# Varying a nanobody against a sigma factor

Our target was a Sigma-70 family RNA polymerase sigma factor from Bacteroidota: MNRNEYNLSVDKFSDDVFRFIYKTCHNKELAEDIIQDAYMVLWEHVGEITFEKAKAFLFTTSYHKMIDIFRREKRNKDIENINPEYYLSGTQSPDLQDILEFALNKLSPVQKTVILLRDYENYSYQEIADITHLSESQVKVYIFRARNSMKEFIRKPDLIV

We started from this nanobody, numbered sequentially along its chain: AVQLQASGGGFVQPGGSLRLSCAASGFTISNYIMGWFRQAPGKEREFVSYIIVALGITYYEDSVKGRFTISRDNSKNTVYLQMNSLRAEDTATYYCAAVRLFDYSSGEDGFAYWGQGTQVTVSS

Every structure and every effect on binding here was predicted by a model, not measured.

## L to S at position 55, D to Y at position 103

With L to S at 55 and D to Y at 103, predicted affinity sank below that of the starting design, our initial reference. In CDR2, L55 had rested against target R147 and M150, while D103 in CDR3 formed a salt bridge with target R19. Losing either could have hurt, but the variant could not be placed reliably.

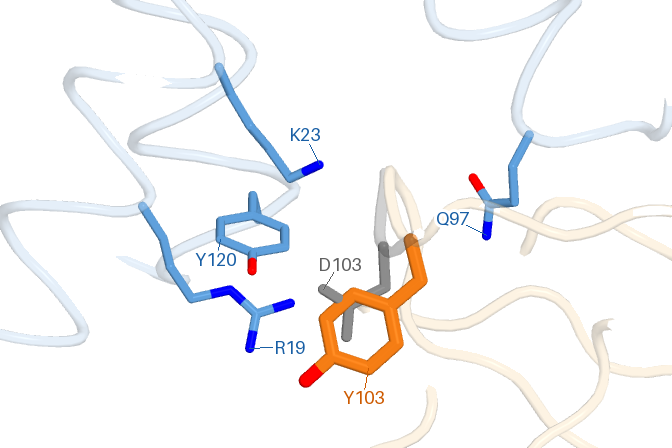
D to Y at 103 is overlaid on the reference pose near target R19 and Q97, with the old side chain gray, the new orange and target residues blue. The close-ups each come from a single predicted structure, whose polar contacts are dashed; a bond that most other predictions lack is treated as absent in the text.

## L to G at position 55, I to M at position 57

The variant with L to G at 55 and I to M at 57 was predicted to bind worse, and had no dependable pose. Glycine removed the side chain covering target R147 and M150, and flexible methionine replaced the branched one against target K151 and I154. Poorer hydrophobic packing seemed a likely cause.

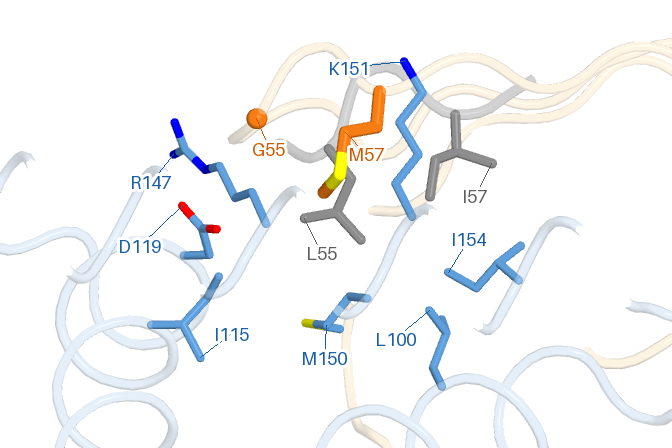
L to G at 55 and I to M at 57 appear with target R147, M150, K151 and I154.

## Y to L at position 50, D to R at position 109

For Y to L at 50 with D to R at 109, we expected far stronger binding than the reference's. The smaller leucine in CDR2 still met target L96, a natural hydrophobic partner. In CDR3, aspartate had made no lasting contact, whereas arginine hydrogen-bonded to the backbone of target V161. Binder I52 also reached target L96. We could not divide the credit, and both changes entered the reference.

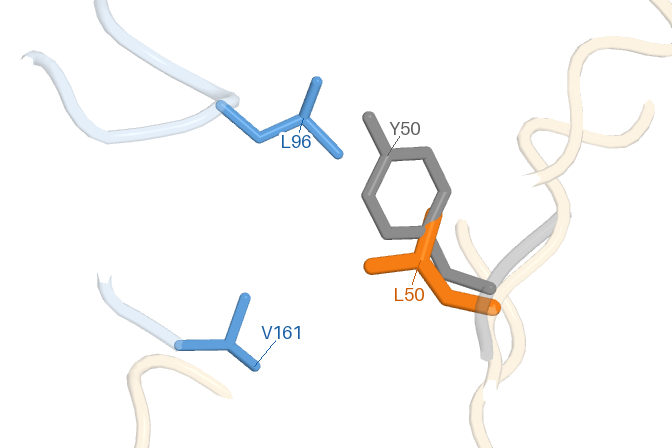
Y to L at 50 appears with target L96 and V161.

## I to L at position 52, Y to F at position 104

When I to L at 52 and Y to F at 104 were modeled, the complex was destabilized. Leucine in CDR2 kept target L100 but lost L96. Phenylalanine in CDR3, lacking a hydroxyl, gave up the hydrogen bond to target D98 and now met L100, E101 and L104. Two backbone hydrogen bonds to target Q97 also vanished, perhaps outweighing the added packing.

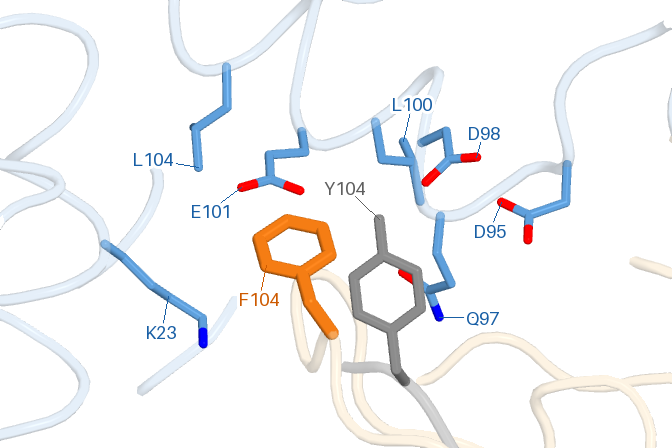
Y to F at 104 appears with target Q97, D98, L100 and E101.

## L to Y at position 55, F to M at position 102

Together, L to Y at 55 and F to M at 102 were predicted to be roughly affinity-neutral, so the reference stayed. As the binder shifted, methionine in CDR3 left the hydrophobic patch of target L100, L104, L116 and M150 for R19, K23 and E121, keeping Y120. Tyrosine added a hydrogen bond to target D119, which may have helped compensate.

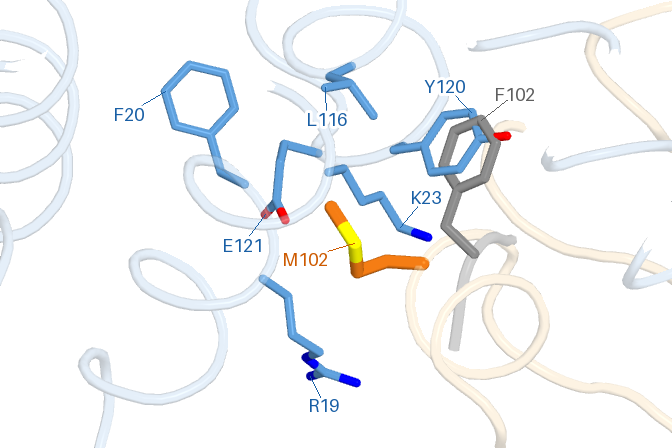
F to M at 102 appears with target R19, K23, Y120 and E121, the old binder overlaid on the new pose.

## S to Q at position 30, I to W at position 52

With S to Q at 30 and I to W at 52, predicted affinity fell far below the reference's. S30 in CDR1 had only grazed target N122, while I52 sat against target L96 and L100. Bulky tryptophan may have crowded those leucines, though we had no trustworthy pose to check.

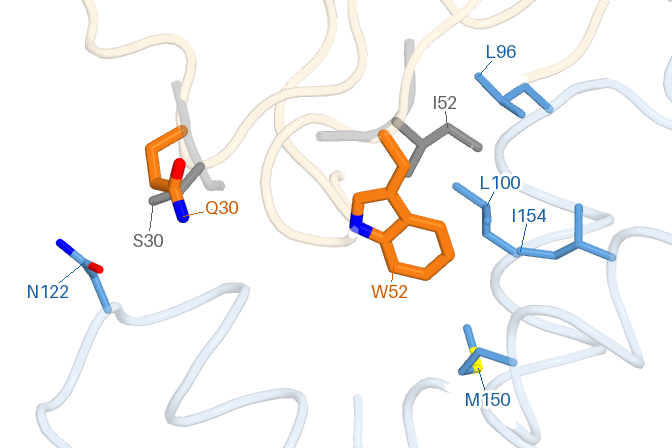
S to Q at 30 and I to W at 52 appear with target L96, L100 and N122.

## A to Q at position 54, V to L at position 99

The variant with A to Q at 54 and V to L at 99 bound worse in the prediction. Both larger side chains gained contact: glutamine in CDR2 reached beyond target D119 to R147, and leucine in CDR3 settled against target Q97. But the binder moved, and its I52 lost both target leucines, apparently a poor trade.

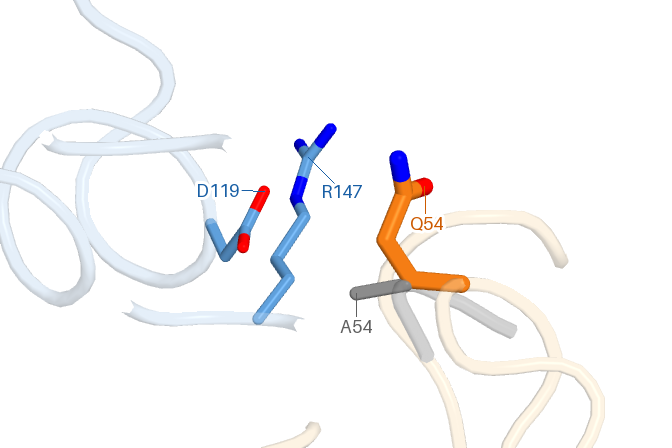
A to Q at 54 appears with target D119 and R147.

## N to Y at position 31, F to M at position 111

For N to Y at 31 with F to M at 111, we expected far weaker binding. No reliable pose emerged. N31 in CDR1 had leaned on target N122, and F111 in CDR3 had no regular target partner, so the contacts did not explain so large a loss.

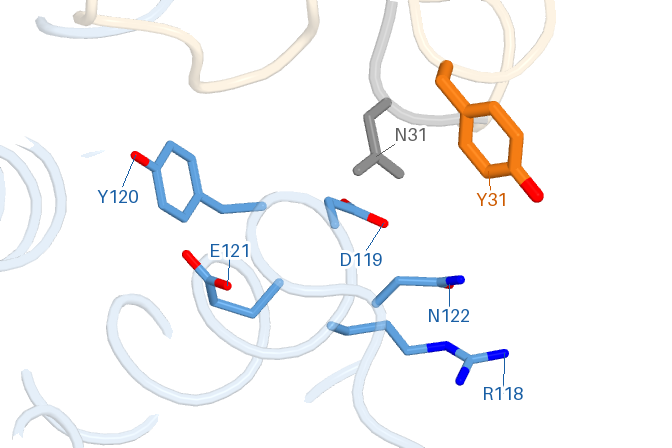
N to Y at 31 appears with target D119, Y120 and N122.

## Y to F at position 59, D to E at position 103

When Y to F at 59 and D to E at 103 were modeled, the complex's stability was about unchanged, and neither was kept. Phenylalanine in CDR2 still covered target L96 and L159, suggesting the hydroxyl was dispensable. The longer glutamate made a salt bridge with target R19 but lost the backbone hydrogen bond to Q97, possibly an even exchange.

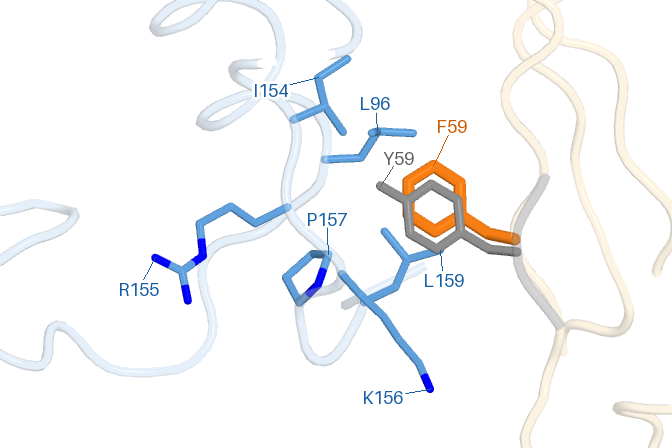
Y to F at 59 appears with target L96 and L159.

## L to Y at position 55, R to Y at position 100

Pairing L to Y at 55 with R to Y at 100 was predicted to reduce affinity. Y55 again hydrogen-bonded to target D119 in a shifted pose. R100 in CDR3 had held target E121 by a salt bridge and Q97 and Y120 by hydrogen bonds; its replacement merely rested on Y120. Since Y55 had been tolerated in another pairing, losing arginine looked the likelier cause.

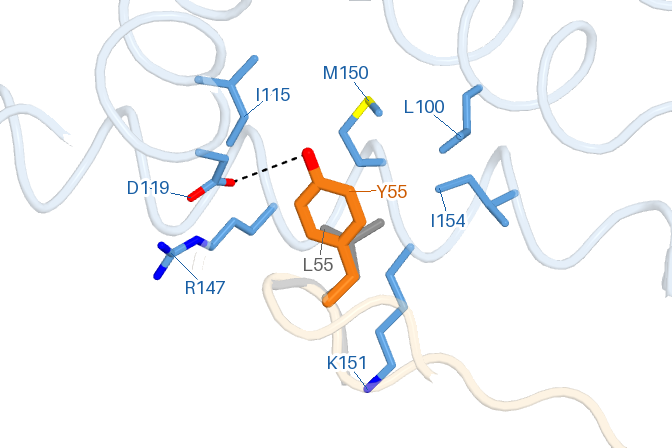
L to Y at 55 appears with target D119, R147, M150 and I154.

## N to Y at position 31, Y to K at position 104

With N to Y at 31 and Y to K at 104, computed affinity dropped below the reference's. Yet Y31 gained a hydrogen bond to target N122, and K104 a salt bridge with target D98. Packing was lost between binder position 104 and target Q97, and between binder L101 and target L100, but the contacts gave no clear explanation.

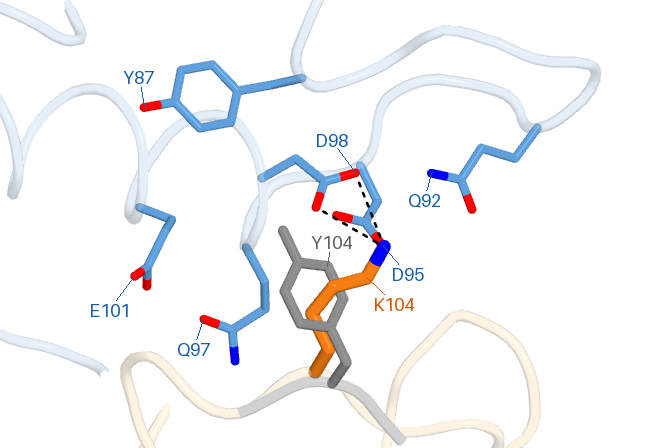
Y to K at 104 appears with target Q97, D98 and E101.

## G to D at position 56, Y to T at position 59

The variant with G to D at 56 and Y to T at 59 was predicted to bind better. Where glycine had made no steady contact, aspartate brushed target K151, perhaps attracting its positive charge. The small, polar threonine released target L96, kept L159 and hydrogen-bonded to the K156 backbone. Binder L55 also gained a backbone hydrogen bond to target K151. Both CDR2 changes joined the reference.

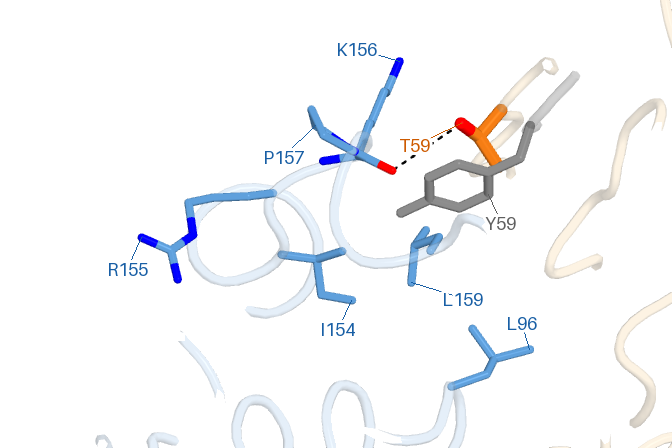
Y to T at 59 appears with target L96, K156 and L159.

## N to T at position 31, Y to S at position 104

For N to T at 31 with Y to S at 104, we expected stronger binding than the reference's. Threonine lost a hydrogen bond to the backbone of target D119 but nestled against Y120 as well as D119 and N122, perhaps helped by its methyl group. Serine gave up tyrosine's contacts with target Q97, D98 and E101, which were apparently expendable here. We carried both forward.

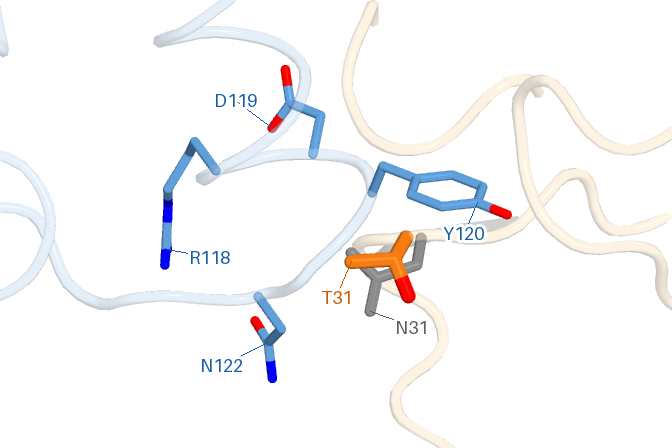
N to T at 31 appears with target D119, Y120 and N122.

## T to N at position 31, D to E at position 103

When T to N at 31 and D to E at 103 were modeled, the complex became less stable. Asparagine hydrogen-bonded to the target backbone at R118 and D119, and glutamate kept aspartate's hydrogen bonds, but both positions stopped packing against target Y120. With E103 tolerated earlier, this suggested, without proving, a preference for threonine at 31.

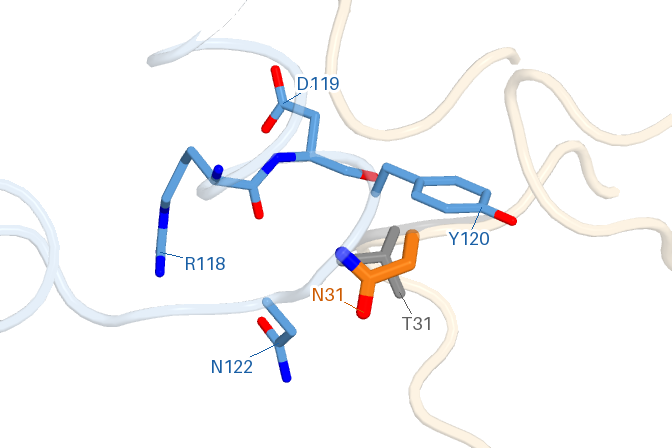
T to N at 31 appears with target R118, D119 and Y120.

## S to H at position 30, R to W at position 100

Combining S to H at 30 with R to W at 100 was predicted to reduce affinity sharply, and left the binder's placement uncertain. S30 had only skimmed target D119 and N122. Uncharged tryptophan could not reproduce arginine's salt bridge with target E121, making position 100 the stronger suspect.

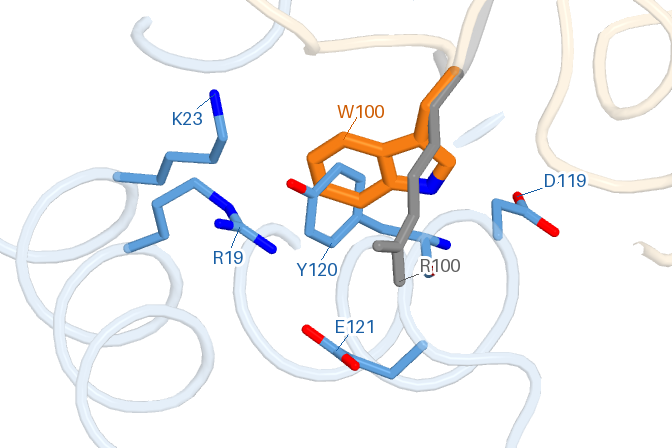
R to W at 100 is overlaid on the reference pose near target R19, Y120 and E121.

## T to N at position 28, A to S at position 54

With T to N at 28 and A to S at 54, predicted affinity stayed about level, and we kept the reference. Position 28 in CDR1 hardly reached target N122 either way. Serine, still small, added a hydrogen bond to target D119, perhaps offset by packing lost at target L100, L159 and V161.

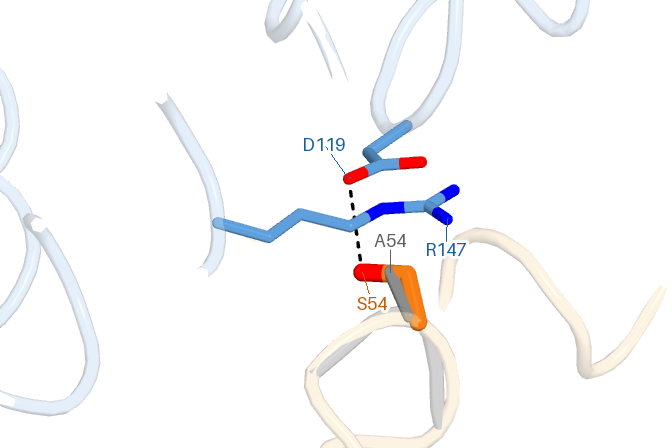
A to S at 54 appears with target D119 and R147.

## V to T at position 99, L to I at position 101

The variant with V to T at 99 and L to I at 101 was predicted to bind about as well, and was not adopted. Threonine, like valine, only grazed target Q97. Isoleucine loosened the contact with target L100, while S105, further along CDR3, gained a possibly compensating hydrogen bond to target D95.

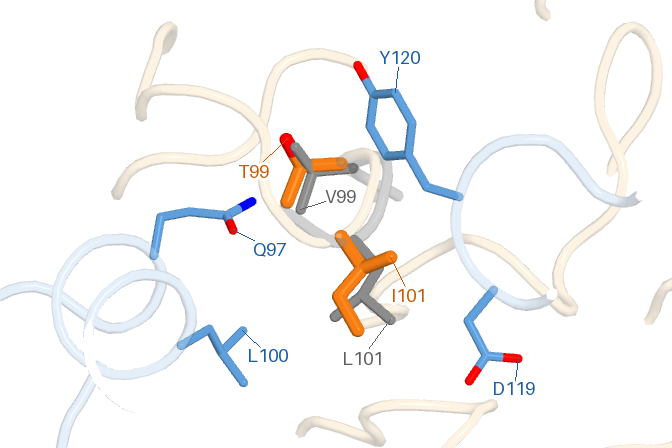
V to T at 99 and L to I at 101 appear with target Q97, L100, D119 and Y120.

## I to E at position 57, R to H at position 100

For I to E at 57 with R to H at 100, we expected much weaker binding. The binder shifted, and neither new residue held on to the target. Charged glutamate was presumably a poor partner for target I154, and the shorter, mostly neutral histidine retained none of arginine's bonds to target Q97, Y120 and E121.

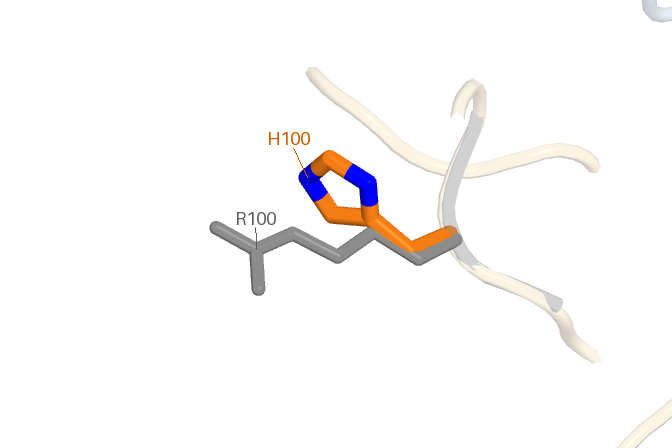
R to H at 100 appears with the old binder overlaid on the new pose and no target residue near enough to draw.

## What this target wanted from a binder

The best design combined Y to L at 50, D to R at 109, G to D at 56, Y to T at 59, N to T at 31 and Y to S at 104. It had a confidently modeled interface and was predicted to bind far better than the start.

Its sequence was: AVQLQASGGGFVQPGGSLRLSCAASGFTISTYIMGWFRQAPGKEREFVSLIIVALDITTYEDSVKGRFTISRDNSKNTVYLQMNSLRAEDTATYYCAAVRLFDSSSGERGFAYWGQGTQVTVSS

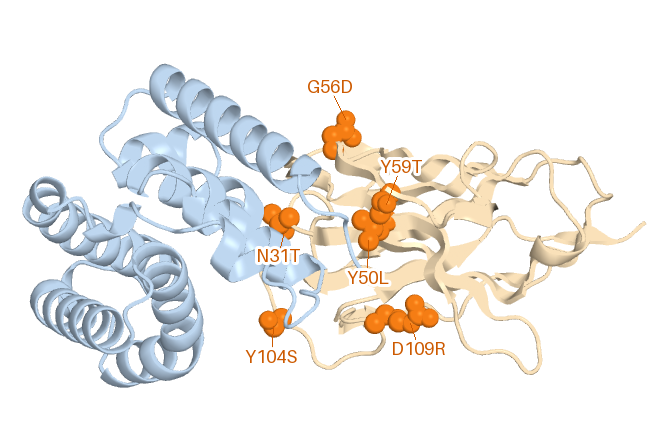
The final complex shows the target in pale blue, the binder in pale orange and side chains changed from the start as orange spheres.

So what did the predictions favor? In CDR2, they favored medium-sized aliphatic side chains: L50 on target L96, I52 on target L96 and L100, and L55 and I57 along the target helix from R147 to I154. In CDR3, they favored a long, positive R100 for target E121 and Y120, with an acidic D103 bonding to target Q97 and Y120. Binder F102 covered the hydrophobic patch, although methionine was tolerated alongside Y55.

Around that core, they favored small residues at binder positions 31, 54, 59 and 104. D56 and R109 arrived in improved variants, though neither held a steady contact in the final model.

The predictions argued against replacing R100, I52 or I57, shrinking L55, or putting tyrosine at 31. Because changes always came in pairs, each preference remained an inference. Extra contacts alone did not ensure better predicted binding, especially when existing ones were lost in exchange.